The target, a bacterial PIN domain-containing protein: MIGVDTNLLVRYLAQDDTTQSPLASQIIDGFTPEAPGYISQVVLVETVRVLTRSYRMSREAVASVIETLLRAREIVVDRADAGYLALATYRATKADFSDALIAHGGLLAGCTETLTFDKLAADHAGMRLVSP

The starting antibody Fv: VH: QVQLVQSGAEVKKPGSSVKVSCKASGGTFSNYAYNWVRQAPGQGLEWMGGIDVKFNIANYAQKFQGRVTITADKSTSTAYMELSSLRSEDTAVYYCARNGDLSTALGFAMEVWGQGTTVTVSS VL: QSVLTQPPSASGTPGQRVTISCSGSSSNFGRLSINWYQQLPGTAPKLLIYDNNKRHSGVPDRFSGSKSGTSASLAISGLQSEDEADYYCAARLDFIVNFVFGGGIKLTVL

Backbone model:
């Protein structure tokens, strides 16, 4: 099982570099269910941020990328259970993917709630707003 | 050997829509990007948009944004292009084209082309 | 303005070497992978050259591509009458399926 860093994954997804993108494709397309690639939660969150902010991808397109990675038999995503729940929230609300992942990951780990000062995370990602 | 076979010629009235199909045979459909390119009579090639099938990501030329929809059906190995609000200047031959293998530099080129679909828009 | 610019026409005689040009108006031209397509009358385009200078499978070696500065070139040596066609340069511009074509050049073989 081989870990995949954010820059390699972005070269694969965006196909934006004439040298690195073909190489990223060779590496990732070489993974199998018996010898899979691994994507950590940090890599997943960073990738979503890069695709959204640097590549200005729509929420629908980013959701499709997340779902494809989660469903791929040749890819192991860290805490995929939290990933699927976060994807559902991301599609249904205005929440950032990272906030949805934080909240759902907390619930799966046994947290009764997740506290935030961020009003949008409270309104859309299922966290509780802390106010004076 | 991969072949792209497009749907037949269409005659349409202004204001209607057309949906052109592009069926891939001989090879893997879901690991490729598919493009739509049109050519009006006596004019050059014009890229309209494309789709990355694996991730279901479509992108469109600014000129066609809002009028064109590009989709793919993995179960039938078929890409589609739908152009709405047709005008007489949309009369053209519409080609589908598949990128080469994304693991090589051919992934930056349209390697395989369909035969073209003539769309005529007249009142 | 088009990102890729081509003259509208060119001509040559059989046996000559002709060079067809494609120029960029963007500071990013050097990072582009330039492709060349041939379109014979009444047919779909055909890939000749990819990644600036690589011939696609089955393309004769009298076709060659190059790129320097803000210009790319397709050279055809030993010009033949069947080379009379429209020639397009093209590139992927940026991320996530995005292409542009030059205006095309009609090559006449006299």
């Amino acid at each position: 099982m081989i870990g995949v860093d954010t820059n390699l994954l972005v070269r694969y997804l965006a196909q934006d570099d004439t040298t690195q993108s073909p190489l990223a494709s060779q590496i990732i397309d070489g993974f199998t269910p018996e010898a899979p690639g691994y994507i950590s939660q940090v890599v997943l969150v960073e990738t979503v941020r890069v695709l959204t902010r640097s590549y200005r991808m729509s929420r629908e397109a980013v959701a499709s990328v997340i779902e494809t990675l989660l469903r791929a038999r040749e890819i192991v995503v860290d805490r995929a259970d939290a990933g699927y729940l976060a994807l559902a929230t991301y599609r249904a609300t205005k929440a950032d993917f990272s906030d949805a992942l934080i909240a759902h990951g907390g619930l799966l780990a046994g947290c009764t709630e997740t506290l935030t000062f961020d009003k949008l995370a409270a309104d859309h990602a299922g966290m509780r707003l802390v106010s004076p | 050997q991969v072949q792209l076979v497009q749907s037949g010629a269409e005659v349409k009235k202004p204001g209607s829509s057309v949906k052109v199909s592009c069926k891939a045979s001989g090879g893997t459909f879901s690991n490729y990007a598919y493009n739509w390119v049109r050519q009006a009579p006596g004019q050059g090639l014009e890229w309209m948009g494309g789709i990355d099938v694996k991730f279901n990501i479509a992108n469109y030329a600014q000129k066609f944004q809002g009028r064109v929809t590009i989709t793919a059906d993995k179960s039938t190995s078929t890409a589609y292009m739908e152009l709405s609000s047709l005008r007489s200047e949309d009369t053209a031959v519409y080609y589908c084209a598949r990128n080469g293998d994304l693991s090589t530099a051919l992934g930056f080129a349209m390697e395989v082309w369909g035969q073209g679909t003539t769309v005529t828009v007249s009142s | 303005q088009s990102v890729l610019t081509q003259p509208p026409s060119a001509s040559g005689t059989p046996g000559q070497r002709v060079t067809i040009s494609c120029s960029g108006s963007s500071s990013n031209f050097g990072r582009l992978s330039i492709n060349w397509y041939q379109q014979l009358p009444g047919t779909a385009p055909k890939l000749l050259i990819y990644d600036n200078n690589k011939r696609h499978s089955g393309v004769p070696d009298r076709f060659s591509g190059s790129k320097s500065g803000t210009s790319a070139s397709l050279a055809i040596s030993g010009l033949q009458s069947e080379d009379e066609a429209d020639y397009y340069c093209a590139a992927r511009l940026d991320f996530i399926v995005n292409f542009v074509f030059g205006g095309g050049i009609k090559l006449t073989v006299l």

Residues are numbered sequentially along each chain, and antibody positions are marked heavy or light. Nothing here rests on measurement; every structure and outcome was predicted.

The site comprised several target helices and the loop from Q15 to T18. In CDR-H2, heavy K54 met target Y12 and D29, while heavy F55 lay against a largely hydrophobic patch. CDR-H3 reached the loop and the helix bearing target P22, S25 and Q26, and CDR-L3 touched target A14, Q15 and Y55. Each variant was compared with the parent sequence, meaning the best design up to that point.

## Variant 1: light R92K

Light R92K was predicted to perform better against the target than the starting sequence, and it was carried forward. In CDR-L3, lysine kept arginine's hydrogen bond to the target Q15 backbone but lost its packing there. Heavy F108 gained contact with target Q15 and D16, heavy I57 exchanged target V65 for A61, and light I96 lost a backbone hydrogen bond to target A14. The slimmer lysine may have let neighbouring residues settle around the target loop.

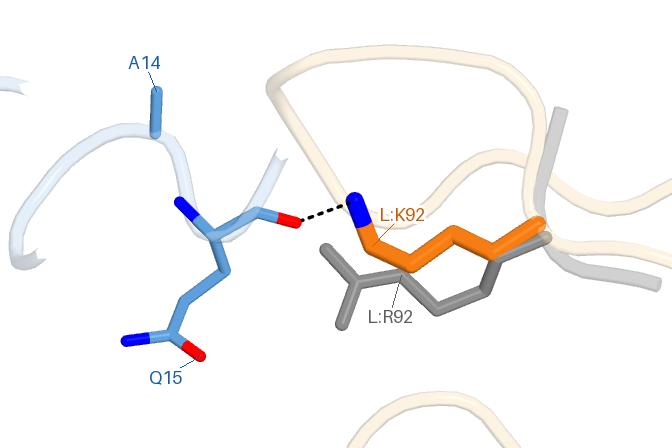
Light R92K beside target A14 and Q15, with the old side chain gray, the new one orange and target residues blue. In every panel, a dashed line is a polar contact in that particular model; only those that persist from model to model count as bonds in the text.

## Variant 2: heavy F108Q

The computed effect of heavy F108Q was unfavorable for binding. This CDR-H3 phenylalanine had rested against target Q15, D16, D17, T18, S21 and P22, whereas glutamine only grazed Q15 and S21. Heavy S103 also lost its backbone hydrogen bond to target Q26. Although mostly polar, this surface apparently suited a broad ring better than a flexible amide.

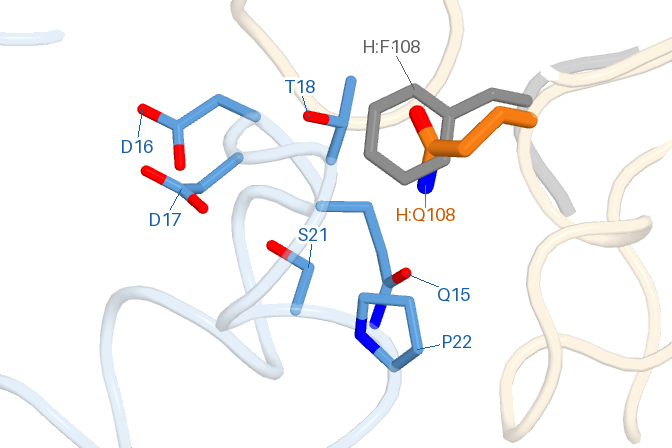
Heavy F108Q with target Q15 to T18, S21 and P22.

## Variant 3: heavy K54M

On this prediction, heavy K54M would make binding much weaker. Lysine had formed a hydrogen bond with target Y12 and a salt bridge with target D29. The variant could not be placed reliably, so its contacts were unknown. Methionine has similar length but no charge or side-chain hydrogen-bond donor, suggesting that lysine's tip mattered.

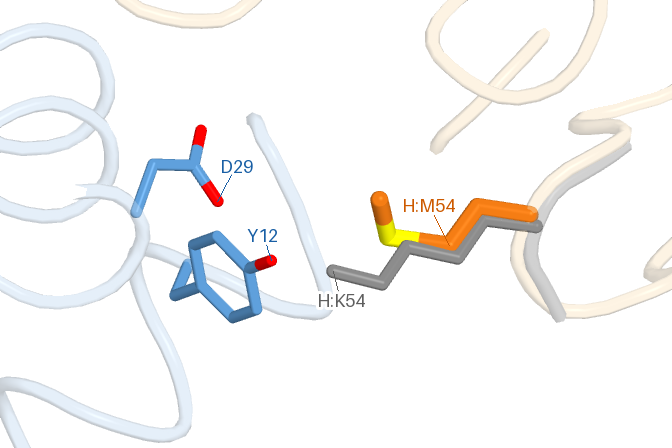
Heavy K54M laid onto the parent's pose, near target Y12 and D29.

## Variant 4: heavy F108Y

The heavy F108Y variant's predicted affinity decreased sharply. Tyrosine added only a hydroxyl to the ring that had covered the target loop, yet no dependable binding arrangement emerged. The hydroxyl may have lacked room or a hydrogen-bond partner.

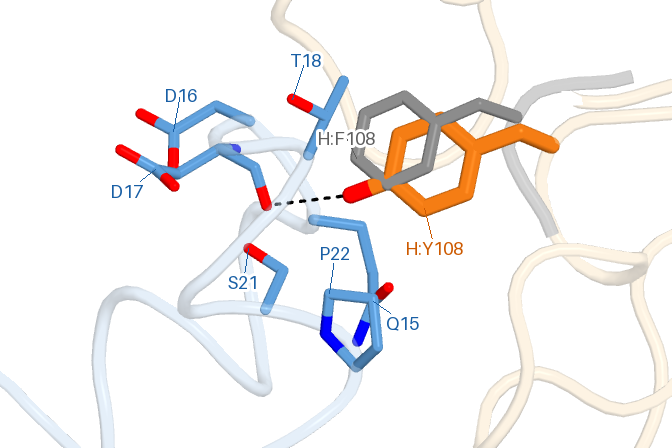
Heavy F108Y beside target Q15 to T18, S21 and P22.

## Variant 5: heavy F55Y

With heavy F55Y, the modelled grip on the target loosened greatly. Phenylalanine had nestled against target Y12, L13, V65 and T68, while the variant's position was uncertain. Stripping water from a hydroxyl is costly, and this largely nonpolar patch may have offered nothing in return.

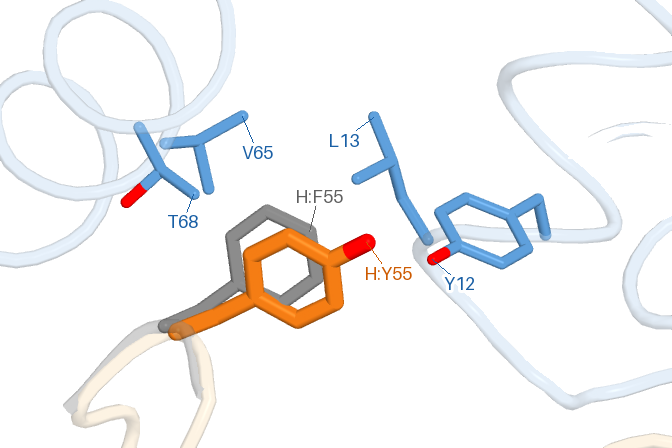
Heavy F55Y superimposed on the parent's pose, with target Y12, L13, V65 and T68.

## Variant 6: light D94Q

Once light D94Q was introduced, the antibody became a weaker binder in the prediction. This CDR-L3 aspartate had only brushed target A14 and D16; glutamine brushed D16 alone, and heavy I57 regained target V65. These small changes did not explain the decline.

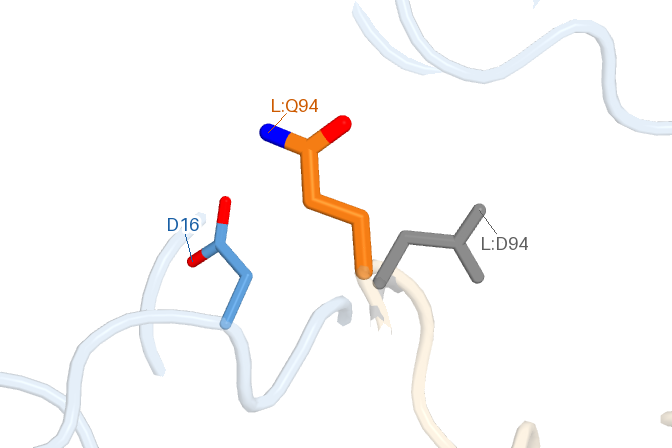
Light D94Q near target D16.

## Variant 7: heavy I57V

Heavy I57V was predicted to outperform the parent sequence, and it was retained. Both isoleucine and valine at this CDR-H2 position lay against target A61. Valine preserved the branched, hydrophobic character with one carbon fewer, but the contacts gave no clear reason for the gain.

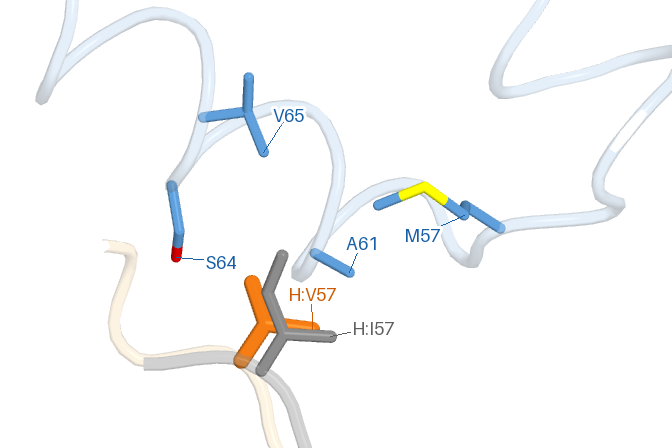
Heavy I57V among target M57, A61, S64 and V65.

## Variant 8: heavy K54R

Heavy K54R had a favorable computed effect on binding and joined the parent sequence. Lysine's hydrogen bond to target Y12 and salt bridge to D29 gave way to a hydrogen bond from arginine to the Y12 backbone. Heavy L102 also gained contact with target Q15. The salt bridge thus appeared dispensable when a long, positively charged donor could reach the target backbone.

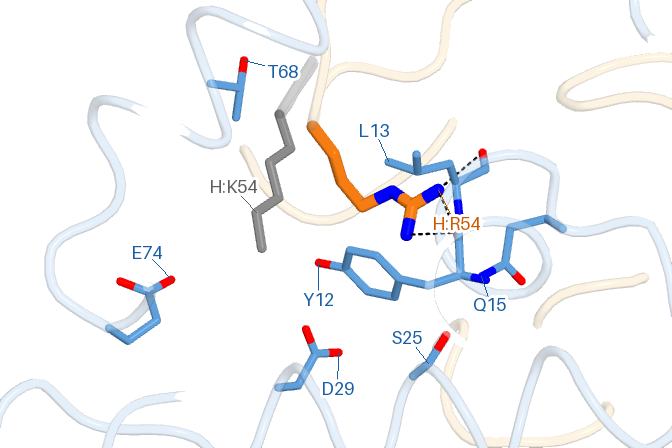
Heavy K54R with surrounding target residues, including Y12, L13 and D29.

## Variant 9: heavy L102T, S103R and A105P

On this prediction, heavy L102T, S103R and A105P together would make binding stronger, so all three CDR-H3 substitutions were carried forward. Heavy T102 kept leucine's contact with target Q15 and backbone hydrogen bond to S25, while its hydroxyl added a bond to S25. Heavy R103, like serine, lay against target S25 and Q26 and bonded to Q26 through its backbone. Heavy P105, like alanine, scarcely reached target P22.

Elsewhere, heavy F55 gained a backbone hydrogen bond to target S64, and the intermittent one between light I96 and target A14 was lost. The new bonds, or stiffening of the loop by proline, may have helped, but no substitution could be credited alone.

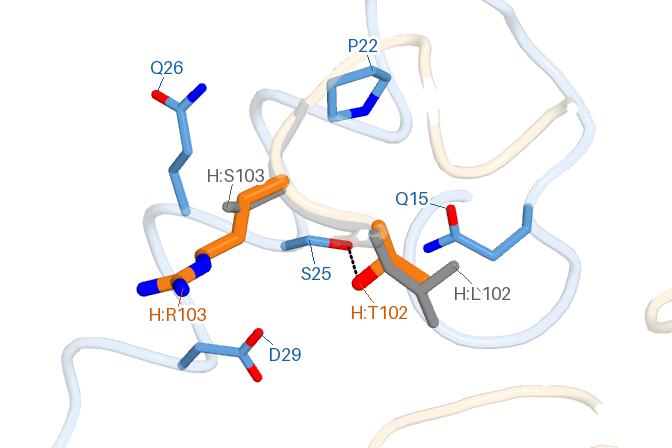
Heavy L102T and S103R with target Q15, P22, S25, Q26 and D29.

## Variant 10: heavy V57I and F108H, light R31D

With heavy V57I, heavy F108H and light R31D, predicted affinity fell steeply. Heavy I57 touched target M57 as well as A61. Heavy H108 formed a hydrogen bond to target Q15, but its packing shrank to Q15 and T18. In CDR-L1, light R31 had skimmed target D16 and T18, and aspartate skimmed only T18. Reduced ring coverage and negative charge near an acidic loop were both plausible causes, which this combination could not separate.

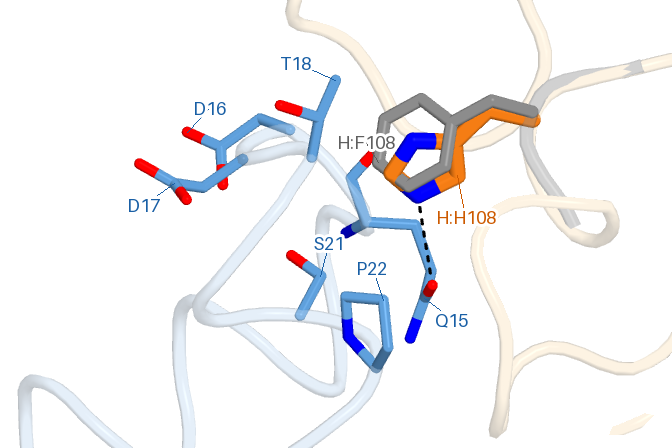
Heavy F108H with target Q15 to T18, S21 and P22.

## Variant 11: heavy R54Y and F55W, light R31L

The modelled grip of the variant carrying heavy R54Y, heavy F55W and light R31L loosened drastically, and no trustworthy pose was obtained. Heavy R54 had bonded to the backbone of target Y12 and L13, heavy F55 had occupied the adjacent hydrophobic patch, and light R31 had been peripheral. Neighbouring bulky rings may have crowded the site, although the individual effects remained unresolved.

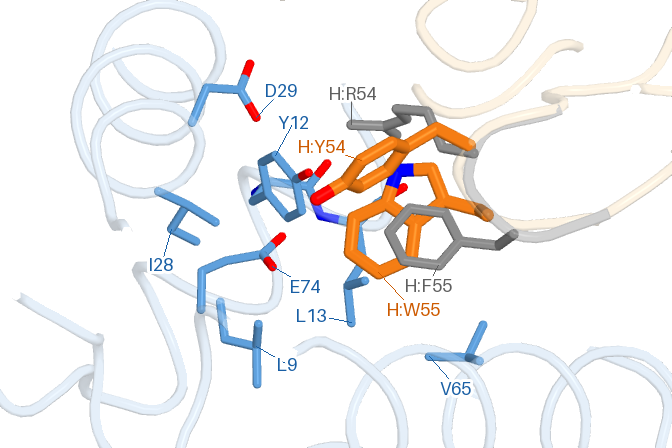
Heavy R54Y and F55W laid onto the parent's pose, near target residues including Y12, L13, D29 and V65.

## Variant 12: light I96Q

Once light I96Q was introduced, the antibody was predicted to bind neither more tightly nor more weakly, and the parent sequence stood. Isoleucine in CDR-L3 had leaned on target L13, A14 and M57. With glutamine, that packing was replaced by a hydrogen bond between its backbone and that of target A14, perhaps a roughly even trade.

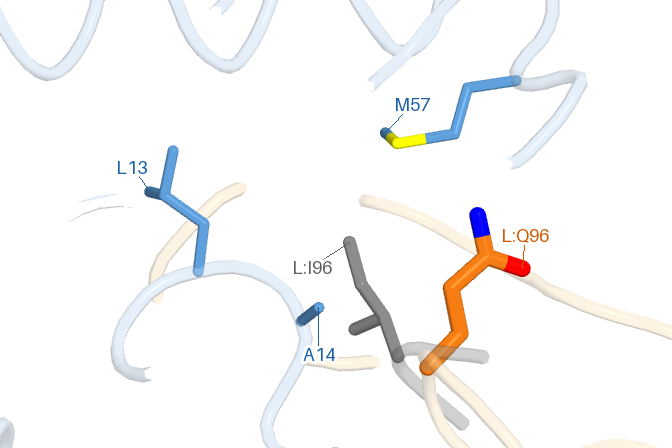
Light I96Q beside target L13, A14 and M57.

## Variant 13: heavy T102V

Heavy T102V was predicted to perform on par with the parent sequence, and threonine stayed. Valine lost the side-chain hydrogen bond to target S25 but packed against that residue, keeping the backbone bond and the contact with target Q15. Since the two side chains have similar shapes, the hydroxyl appeared to offer little net advantage.

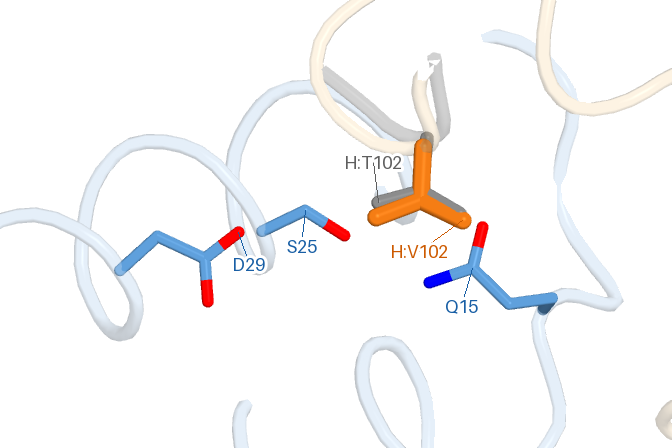
Heavy T102V near target Q15, S25 and D29.

## Variant 14: heavy F108N

The computed effect of heavy F108N was strongly unfavorable for binding, and the variant's placement was unreliable. Asparagine was probably too small and polar to replace phenylalanine's broad contact with the target loop and adjoining helix. Together with the glutamine and tyrosine results, this suggested a preference for a nonpolar ring of just that size.

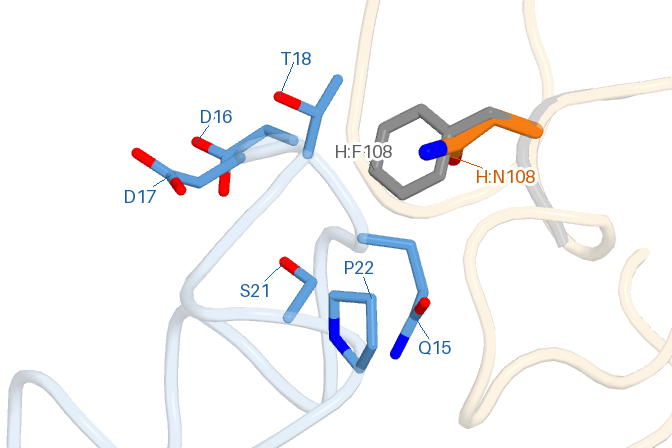
Heavy F108N superimposed on the parent's pose, with target Q15 to T18, S21 and P22.

## Variant 15: heavy N56R and T102E, light R31Q

On this prediction, heavy N56R, heavy T102E and light R31Q would make binding far weaker. In CDR-H2, heavy R56 only grazed target S64, as asparagine had, and light Q31 kept a faint contact with target T18 but not D16. Heavy E102 still lay against target Q15 and S25, but lost the hydrogen bonds to S25 and brought negative charge close to target D29. Heavy R54 also lost its bond to the target L13 backbone. Repulsion was a plausible contributor, though glutamate was not tested alone.

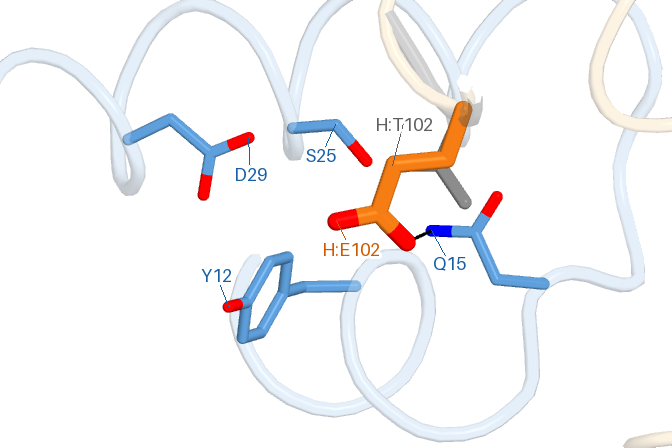
Heavy T102E with target Y12, Q15, S25 and D29.

## Variant 16: heavy F55D

The heavy F55D variant's expected affinity dropped greatly, and its contacts could not be assigned with confidence. The ring that had covered target Y12, L13, V65 and T68 became a short, charged side chain. As with tyrosine, the result suggested that this patch tolerated polar groups poorly.

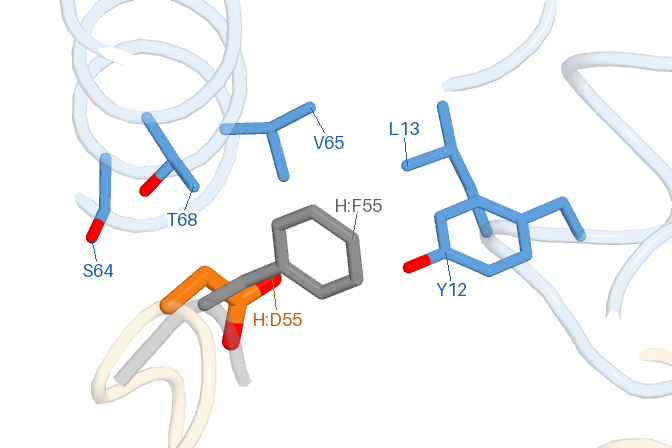
Heavy F55D laid onto the parent's pose, with target Y12, L13, S64, V65 and T68.

## The resulting design

The best design overall was variant 9: VH: QVQLVQSGAEVKKPGSSVKVSCKASGGTFSNYAYNWVRQAPGQGLEWMGGIDVRFNVANYAQKFQGRVTITADKSTSTAYMELSSLRSEDTAVYYCARNGDTRTPLGFAMEVWGQGTTVTVSS VL: QSVLTQPPSASGTPGQRVTISCSGSSSNFGRLSINWYQQLPGTAPKLLIYDNNKRHSGVPDRFSGSKSGTSASLAISGLQSEDEADYYCAAKLDFIVNFVFGGGIKLTVL

It carried light R92K and heavy K54R, I57V, L102T, S103R and A105P. It was predicted to bind far better than the starting antibody, and its interface was modelled with confidence.

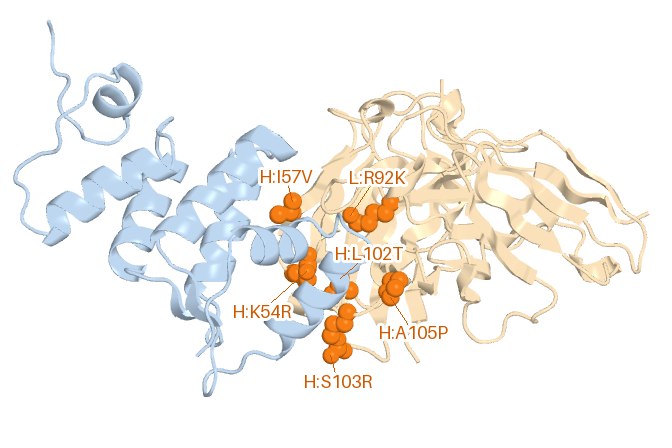
The final complex, with the target pale blue, the antibody pale orange and side chains that differ from the start shown as orange spheres.

## What the predictions favored

The clearest preference was for phenylalanine at heavy 55, on the hydrophobic patch around target L13 and V65, and at heavy 108, across the target loop and P22. Heavy 54 favored a long, positively charged donor near target Y12, with arginine ahead of lysine. Around these, the predictions favored valine at heavy 57 against target A61, and lysine at light 92, which finally bonded to the backbone of target A14 and Q15.

Heavy 102 accepted threonine or valine, both keeping the backbone bond to target S25, while heavy R103 and P105 were supported only as part of a group. Light 96 accepted isoleucine or glutamine. Light F95, against target Y55 and M57, and light S33, against target T18, completed the interface but were never varied.

The predictions argued against replacing either key phenylalanine, even with tyrosine, against methionine at heavy 54, and against glutamine at light 94. More tentatively, because the evidence came from combined substitutions, they discouraged larger rings in CDR-H2 and new acidic side chains near target D16 or D29.